Fitting a minibinder to a bacterial PAS domain

The surface this binder covers is a largely hydrophobic helix and the neighboring face of a β-sheet, with a more polar loop at one edge. It belongs to a PAS domain-containing protein from Gammaproteobacteria. The binder has 84 residues in four helices. All structures and binding effects here come from computation, not experiment.

Target sequence: MSDQFEMAEFHWLMDILQTIDVGLVVLDREYNIKLWNSFMENHSGLRPDQTKNQNLFSLFSEIDEAWFKKKAEAVFLLKTRAFVIHEQRPYLFRFENNHPITGRADYMFQNATIIPLSNLDGSTDHICLIVYDVTRAATNQSDLQKLLSQNSSS

Starting binder: SSSLMELVVRFIRDALRGGGDDDDIDELFRAILKALKDDDGSDDDKTEFIALLAQIFRALAKNSKSFRDLLKRFIEEFEEERRR

Predicted structure:
Amino acid sequence: MSDQFEMAEFHWLMDILQTIDVGLVVLDREYNIKLWNSFMENHSGLRPDQTKNQNLFSLFSEIDEAWFKKKAEAVFLLKTRAFVIHEQRPYLFRFENNHPITGRADYMFQNATIIPLSNLDGSTDHICLIVYDVTRAATNQSDLQKLLSQNSSS
Amino acid sequence: SSSLMELVVRFIRDALRGGGDDDDIDELFRAILKALKDDDGSDDDKTEFIALLAQIFRALAKNSKSFRDLLKRFIEEFEEERRR
């Protein structure tokens, strides 16, 4: 009975995490990677087995380690979520933009949310990064703002 | 076990109701974690990984509409397979 759940439900739960249209990264307190979903694999070119238990900053030198740790330490300590928005930092991970989207850079614009993963006793041993591709939304919003400016000046 | 699966399905359905009370989601999350600890007789590494998955699902259900929409699709697929 319990063995049947462990295999079928485990695969079902993992399928959910793999097919979601956002990046999912789970980190422990030492910033070692515990989960790396298909979004992250597809855009980074790194398979989950290449990232498991590897230090985030060793794999992705474009991440400002001191800045990121300051954000993440607040999440661990205060158990509240933190946000990284593309208007302040265009990306956390420098992924190439494979779509023909015009702009200054050939990379994905990202928003990210850092959320605590809480144990039953309320302690937090892990955090989860949710990475959103906002390239189209950021580009469309900029284009709309330009059009609205032009119309109001006429 | 079937009892753990029933808790997981109820957790997913409650997350999918939209506008659901976060306290209800938290109570089901706590029940899932307790059942995982009570059900584990022998495999600590497997139990720890499943507990981490439950924490991820709880956090995503609270923080992502995309995740909630994906859960709806997967629940529908799960229920179709059960009818077989």

Each candidate is compared with the parent, the best design so far, and its mutations carry forward only if it comes out ahead. Residues belong to the binder unless identified as the target's.

1. What do D45E and L52Y, both in helix 3, do? Result: the candidate comes out ahead in the prediction and becomes the parent. L52 rests against target V26 and H126. Tyrosine lies against target L117 and H126 and hydrogen-bonds to target N119 and H126, so its hydroxyl-bearing ring seems suited to this partly polar edge. E45 makes no lasting contact, but the pose shifts, and neither mutation is tested alone.

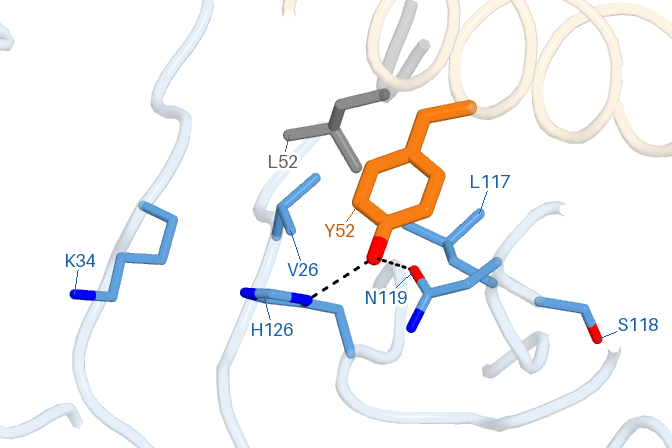
L52Y near target V26, L117, N119 and H126, with the old side chain gray, the new one orange and target residues blue. Here and below, any dashes link polar atoms that lie close in one sampled model; the text goes by what most predictions agree on, which may be fewer bonds.

2. What about I50M in helix 3, with F74R and F78Y in helix 4? Result: they are predicted to improve binding, and all are kept. M50 adds target L13 to isoleucine's contact with target F10. Like the phenylalanine before it, R74 touches target W12, but it also reaches target I16 and forms a salt bridge with target D15. Either change could explain the gain, while position 78 stays off the interface.

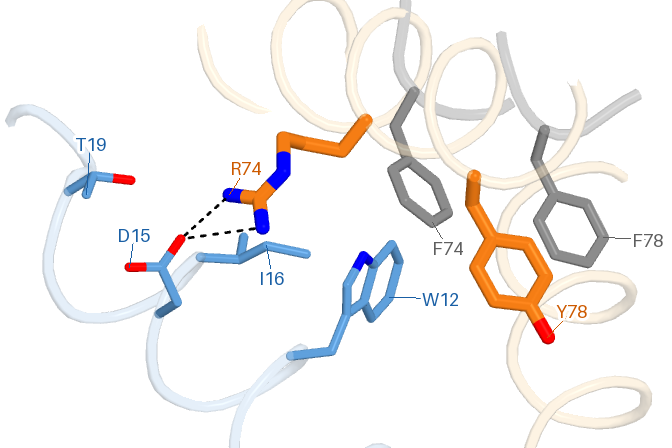
F74R and F78Y with target W12, D15, I16 and T19.

3. How do Q55I and F57G in helix 3 fare with L70I and L71K in helix 4? Result: this is a far poorer predicted binder, which cannot be placed reliably on the target. In the parent, Q55 hydrogen-bonds to the backbone of target S118, F57 covers target L13, I16 and L17, and L71 meets target I16. L70 is peripheral. Losing the amide, removing the ring and putting a charge beside a hydrophobic patch could all hurt.

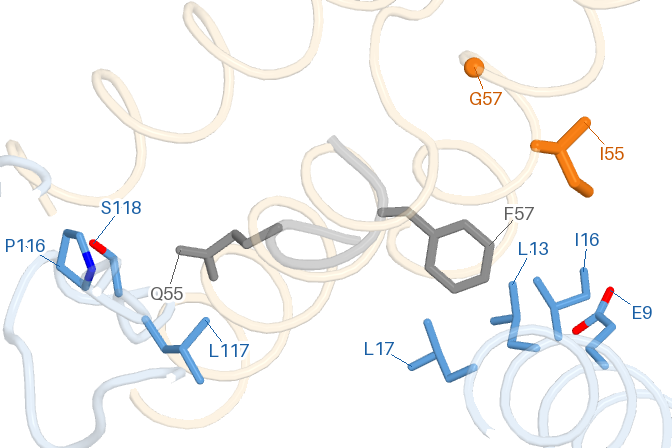
Q55I and F57G laid onto the parent's pose, near target L13, I16, L17 and S118.

4. What happens when Q55I joins R74F and, in helix 1, M5S? Result: the candidate falls far behind in the prediction, with no dependable pose. Serine is much shorter than M5, which lies along target E9 and W12. Isoleucine cannot supply glutamine's hydrogen bond, nor phenylalanine arginine's salt bridge, so the blame may be shared.

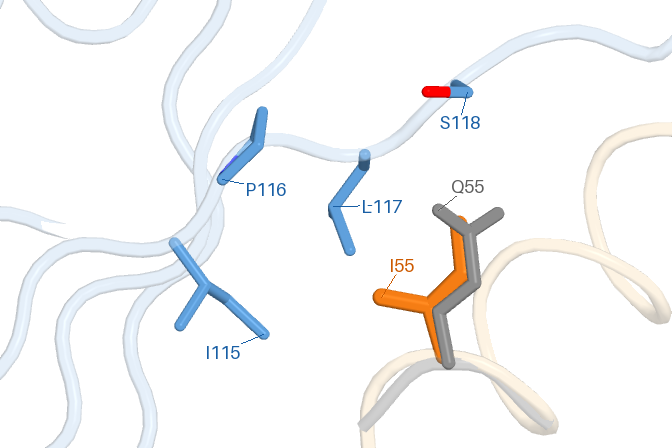
Q55I laid onto the parent's pose, beside target I115, P116, L117 and S118.

5. Do K46L and F49W in helix 3 change anything? Result: they give a better predicted binder, the new parent. Position 46 trades a salt bridge with target E6 for hydrophobic contact with target M7 and F10. Where F49 touches target F10 and M14, the larger tryptophan spans target F10, V26, K34 and L35. Broader nonpolar coverage plausibly outweighs the lost charge pair.

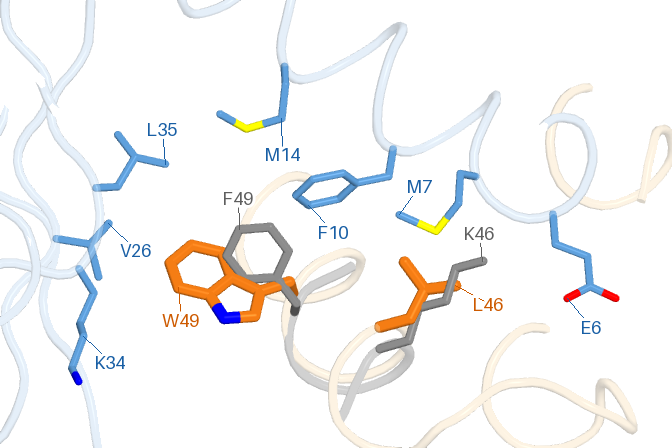
F49W and K46L among target E6, M7, F10, V26, K34 and L35.

6. What follows from E48T and M50H, also in helix 3? Result: predicted binding is about the same, and the parent stays. Either residue at 48 only grazes target N119. Histidine keeps target F10 but gives up methionine's contacts with target E9 and L13, suggesting some tolerance at position 50.

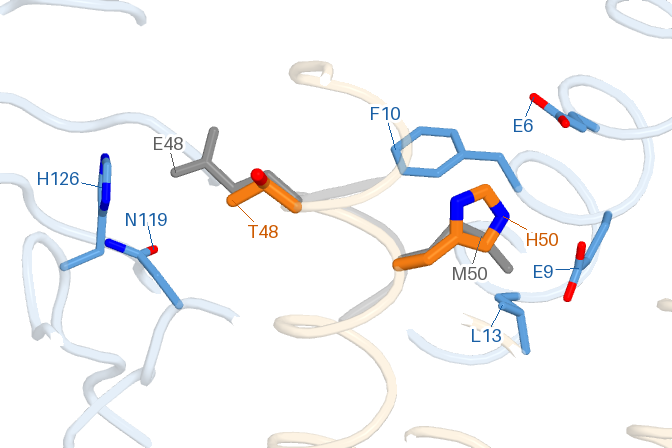
M50H and E48T with target E9, F10, L13 and N119.

7. Does E27R, a charge reversal in helix 2, matter? Result: the candidate draws level in the prediction and is not kept. Neither side chain settles against the target, which probably explains the indifference to charge.

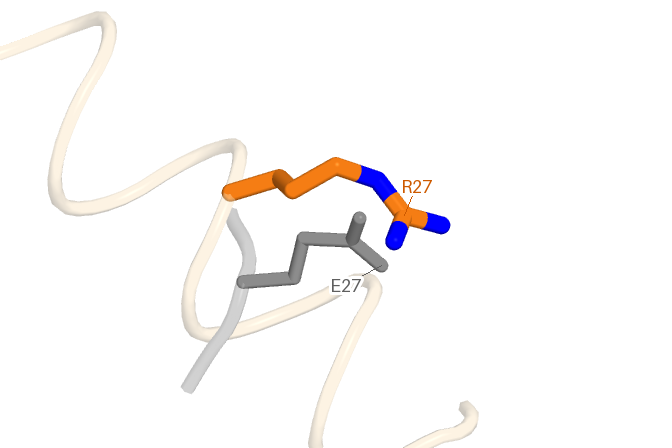
E27R, with no target residue near enough to show.

8. How does the binder respond to V8M, F29Y, S42I and I75V? Result: it comes out ahead in the prediction, and all four carry forward. In the loop before helix 3, I42 reaches target E6, a contact serine lacks. Position 8 in helix 1 still touches target L13, 29 in helix 2 stays clear, and 75 in helix 4 still skims target W12. With some contacts lost elsewhere, the gain has no clear explanation.

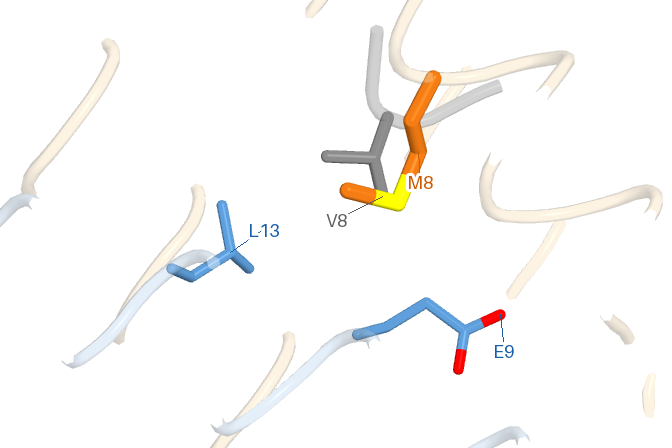
V8M beside target E9 and L13.

9. What is the effect of M5A with F57I? Result: the pair is predicted to impair binding. Alanine still touches target E9, but methionine's backbone hydrogen bond to it and contact with target W12 disappear. Isoleucine merely brushes target L13 and L17, where phenylalanine sits firmly. Both mutations thin the packing on the target helix, and this candidate cannot separate them.

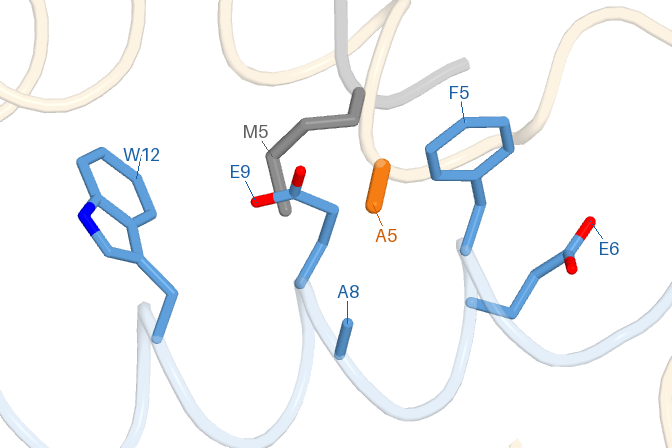
M5A near target F5, E9 and W12.

10. Where do L46K, Q55L and R74K lead? Result: to a far poorer predicted binder, in a shifted pose. K46 loses leucine's contacts with target E6 and F10. L55 cannot make the hydrogen bond to target S118, and K74 keeps target I16 but lacks the hydrogen bond that R74 now makes to target T19. Any of these losses may contribute.

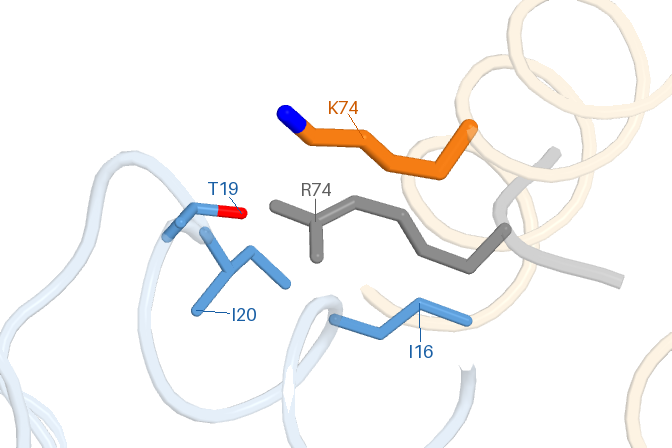
R74K near target I16, T19 and I20, with the parent laid onto the new pose.

11. What if Y52M and L60Y in helix 3 accompany S66A in helix 4? Result: the candidate lands far behind in the prediction. M52 keeps tyrosine's packing but not its hydrogen bonds to target N119 and H126. Y60 extends beyond leucine's partner, target I130, to target I20, V22 and Y132, while A66 loses a faint touch on target D21. Lost hydrogen bonds or crowding at 60 might outweigh the added contact.

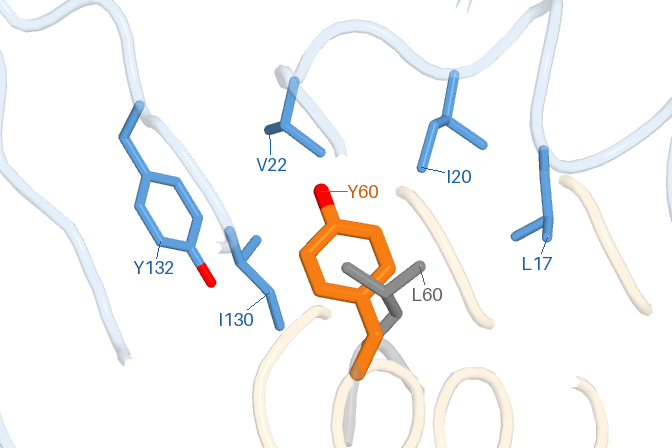
L60Y among target I20, V22, I130 and Y132.

12. How does M5A do alongside M50I? Result: predicted binding is poorer. A5 again loses target W12 and the hydrogen bond to target E9, and isoleucine at 50 lets go of target F10 and L13. Since position 50 tolerates histidine in candidate 6, M5A is the likelier cause, though it is not isolated.

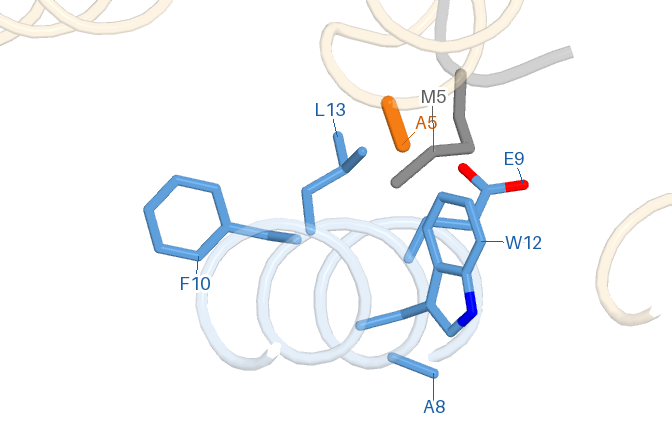
M5A with target E9, F10, W12 and L13.

13. What does A54L in helix 3 do alone? Result: it is predicted to improve binding and joins the parent. Alanine has no stable partner on the target, and leucine only brushes target L13. Elsewhere, L4, L33 and L36 gain contact with target E9, L120 and M7, respectively. The larger side chain may therefore act indirectly, by adjusting how the helices sit.

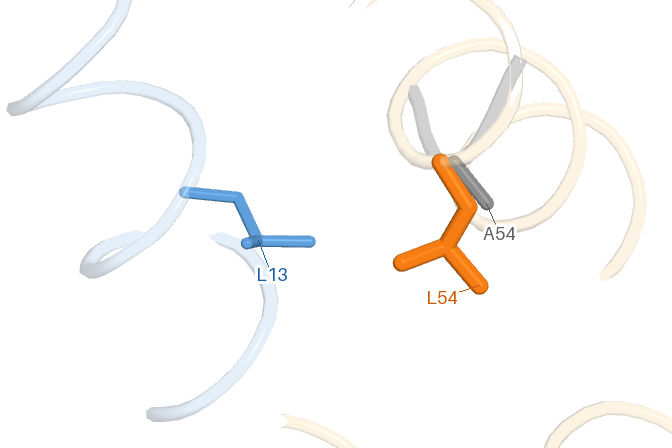
A54L beside target L13.

14. And M5A paired with E27R? Result: this candidate comes out behind in the prediction. Position 27 remains away from the target, while A5 again loses target W12. Because E27R alone is neutral in an earlier parent, this is the clearest sign that methionine's reach matters.

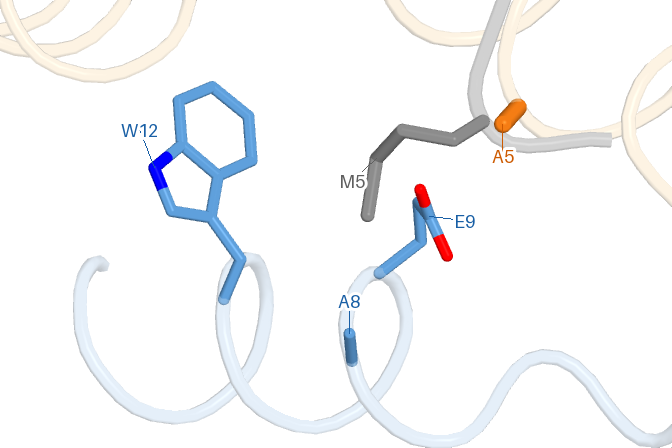
M5A near target A8, E9 and W12.

15. What comes of L36F in helix 2 plus Y52Q? Result: they make a poorer predicted binder. F36 loses leucine's contact with target M7. Glutamine keeps the hydrogen bond to target H126, but not tyrosine's packing against it or the bond to target N119. This fits a preference for a ring with a polar tip, although L36F may share responsibility.

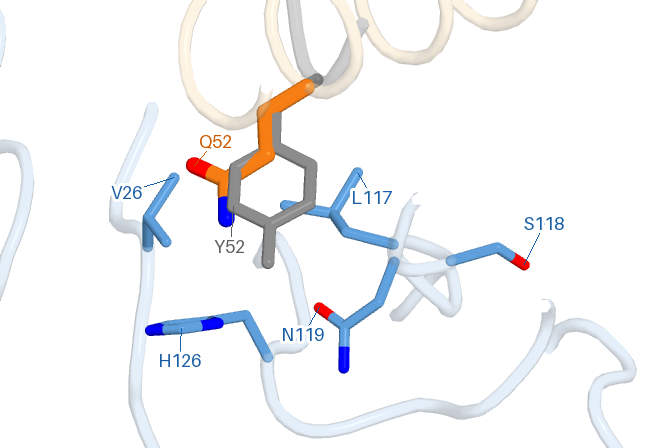
Y52Q with target L117, N119 and H126.

16. How does F57I fare with L4V in helix 1? Result: the prediction is essentially unchanged, so the parent stays. Valine touches target E9 as leucine does. I57 keeps target L17 while losing target L13 and I16, perhaps offset by new contacts from M8, M50 and L53. This tolerance points toward M5A as the problem in candidate 9.

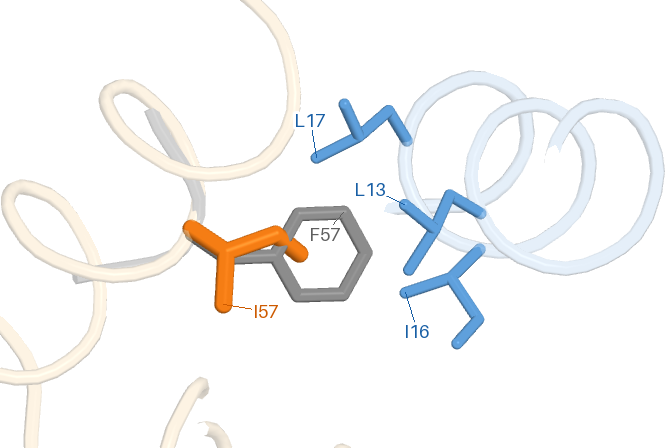
F57I beside target L13, I16 and L17.

17. What do W49P and I56D do in helix 3? Result: they are predicted to impair binding severely, and no trustworthy pose emerges. The parent's W49 spans target M1, F5, V26, K34 and L35, and I56 nestles among target L17, L24, L117 and C128. Proline removes the ring and tends to disrupt helices, while aspartate would bury a charge in a hydrophobic pocket. Either could be enough.

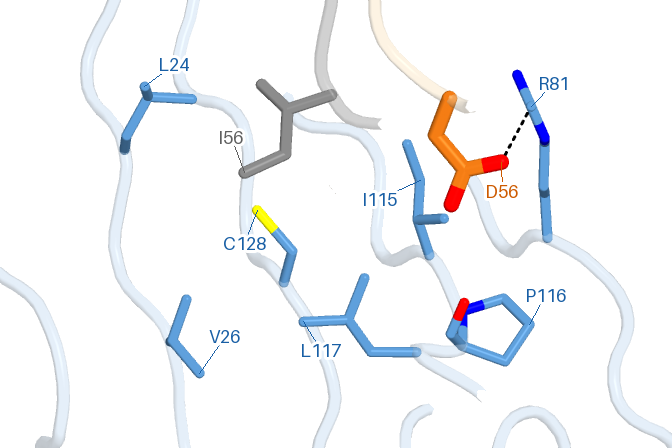
I56D laid onto the parent's pose, among target L24, V26, L117 and C128.

18. Do D14A in helix 1 and G19P in the following loop make a difference? Result: predicted binding holds steady, and neither is kept. Both positions lie away from the target before and after, consistent with the lack of effect.

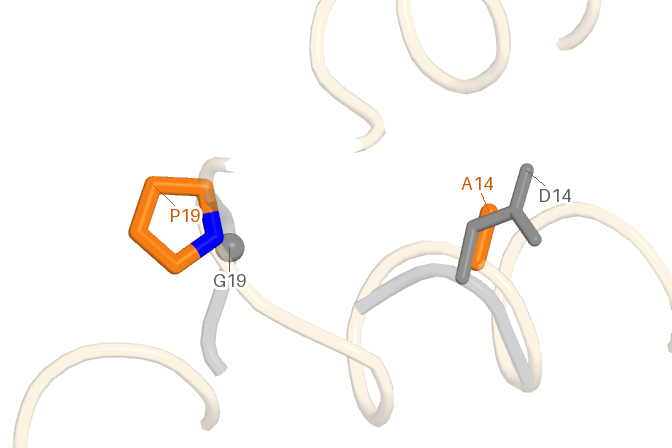
D14A and G19P, with no target residue near enough to show.

The best design is candidate 13, a far better predicted binder than the start. It carries V8M, F29Y, S42I, D45E, K46L, F49W, I50M, L52Y, A54L, F74R, I75V and F78Y.

Final binder: SSSLMELMVRFIRDALRGGGDDDDIDELYRAILKALKDDDGIDDELTEWMAYLLQIFRALAKNSKSFRDLLKRRVEEYEEERRR

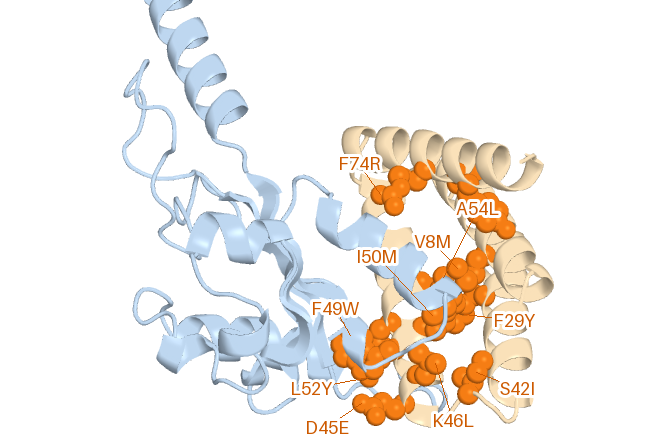
The final complex, with the target pale blue, the binder pale orange and side chains that differ from the start as orange spheres.

What does this target want? The predictions favor a broad hydrophobic face on helix 3. L46, M50, L53 and F57 cover the target's stretch from F5 to L17, while a large aromatic at 49 and aliphatic side chains at 56 and 60 reach its sheet. Beside the target's S118 and N119, they favor side chains that both pack and hydrogen-bond: tyrosine at 52 and glutamine at 55.

On the flanks, the predictions favor methionine at 5 against target W12, hydrophobic residues at 67, 70 and 71 along target I16 and I20, and arginine at 74, although its polar contacts vary and are absent from the final model. Leucine at 54 is the only gain isolated by a single mutation, so the other preferences are inferences.

Changes at 14, 19 and 27 make little predicted difference, and 57 can accept isoleucine. The predictions argue against shortening M5, stripping hydrogen bonds from 52 or 55, adding charge at hydrophobic positions such as 56 and 71, and putting glycine or proline on the binding face of helix 3.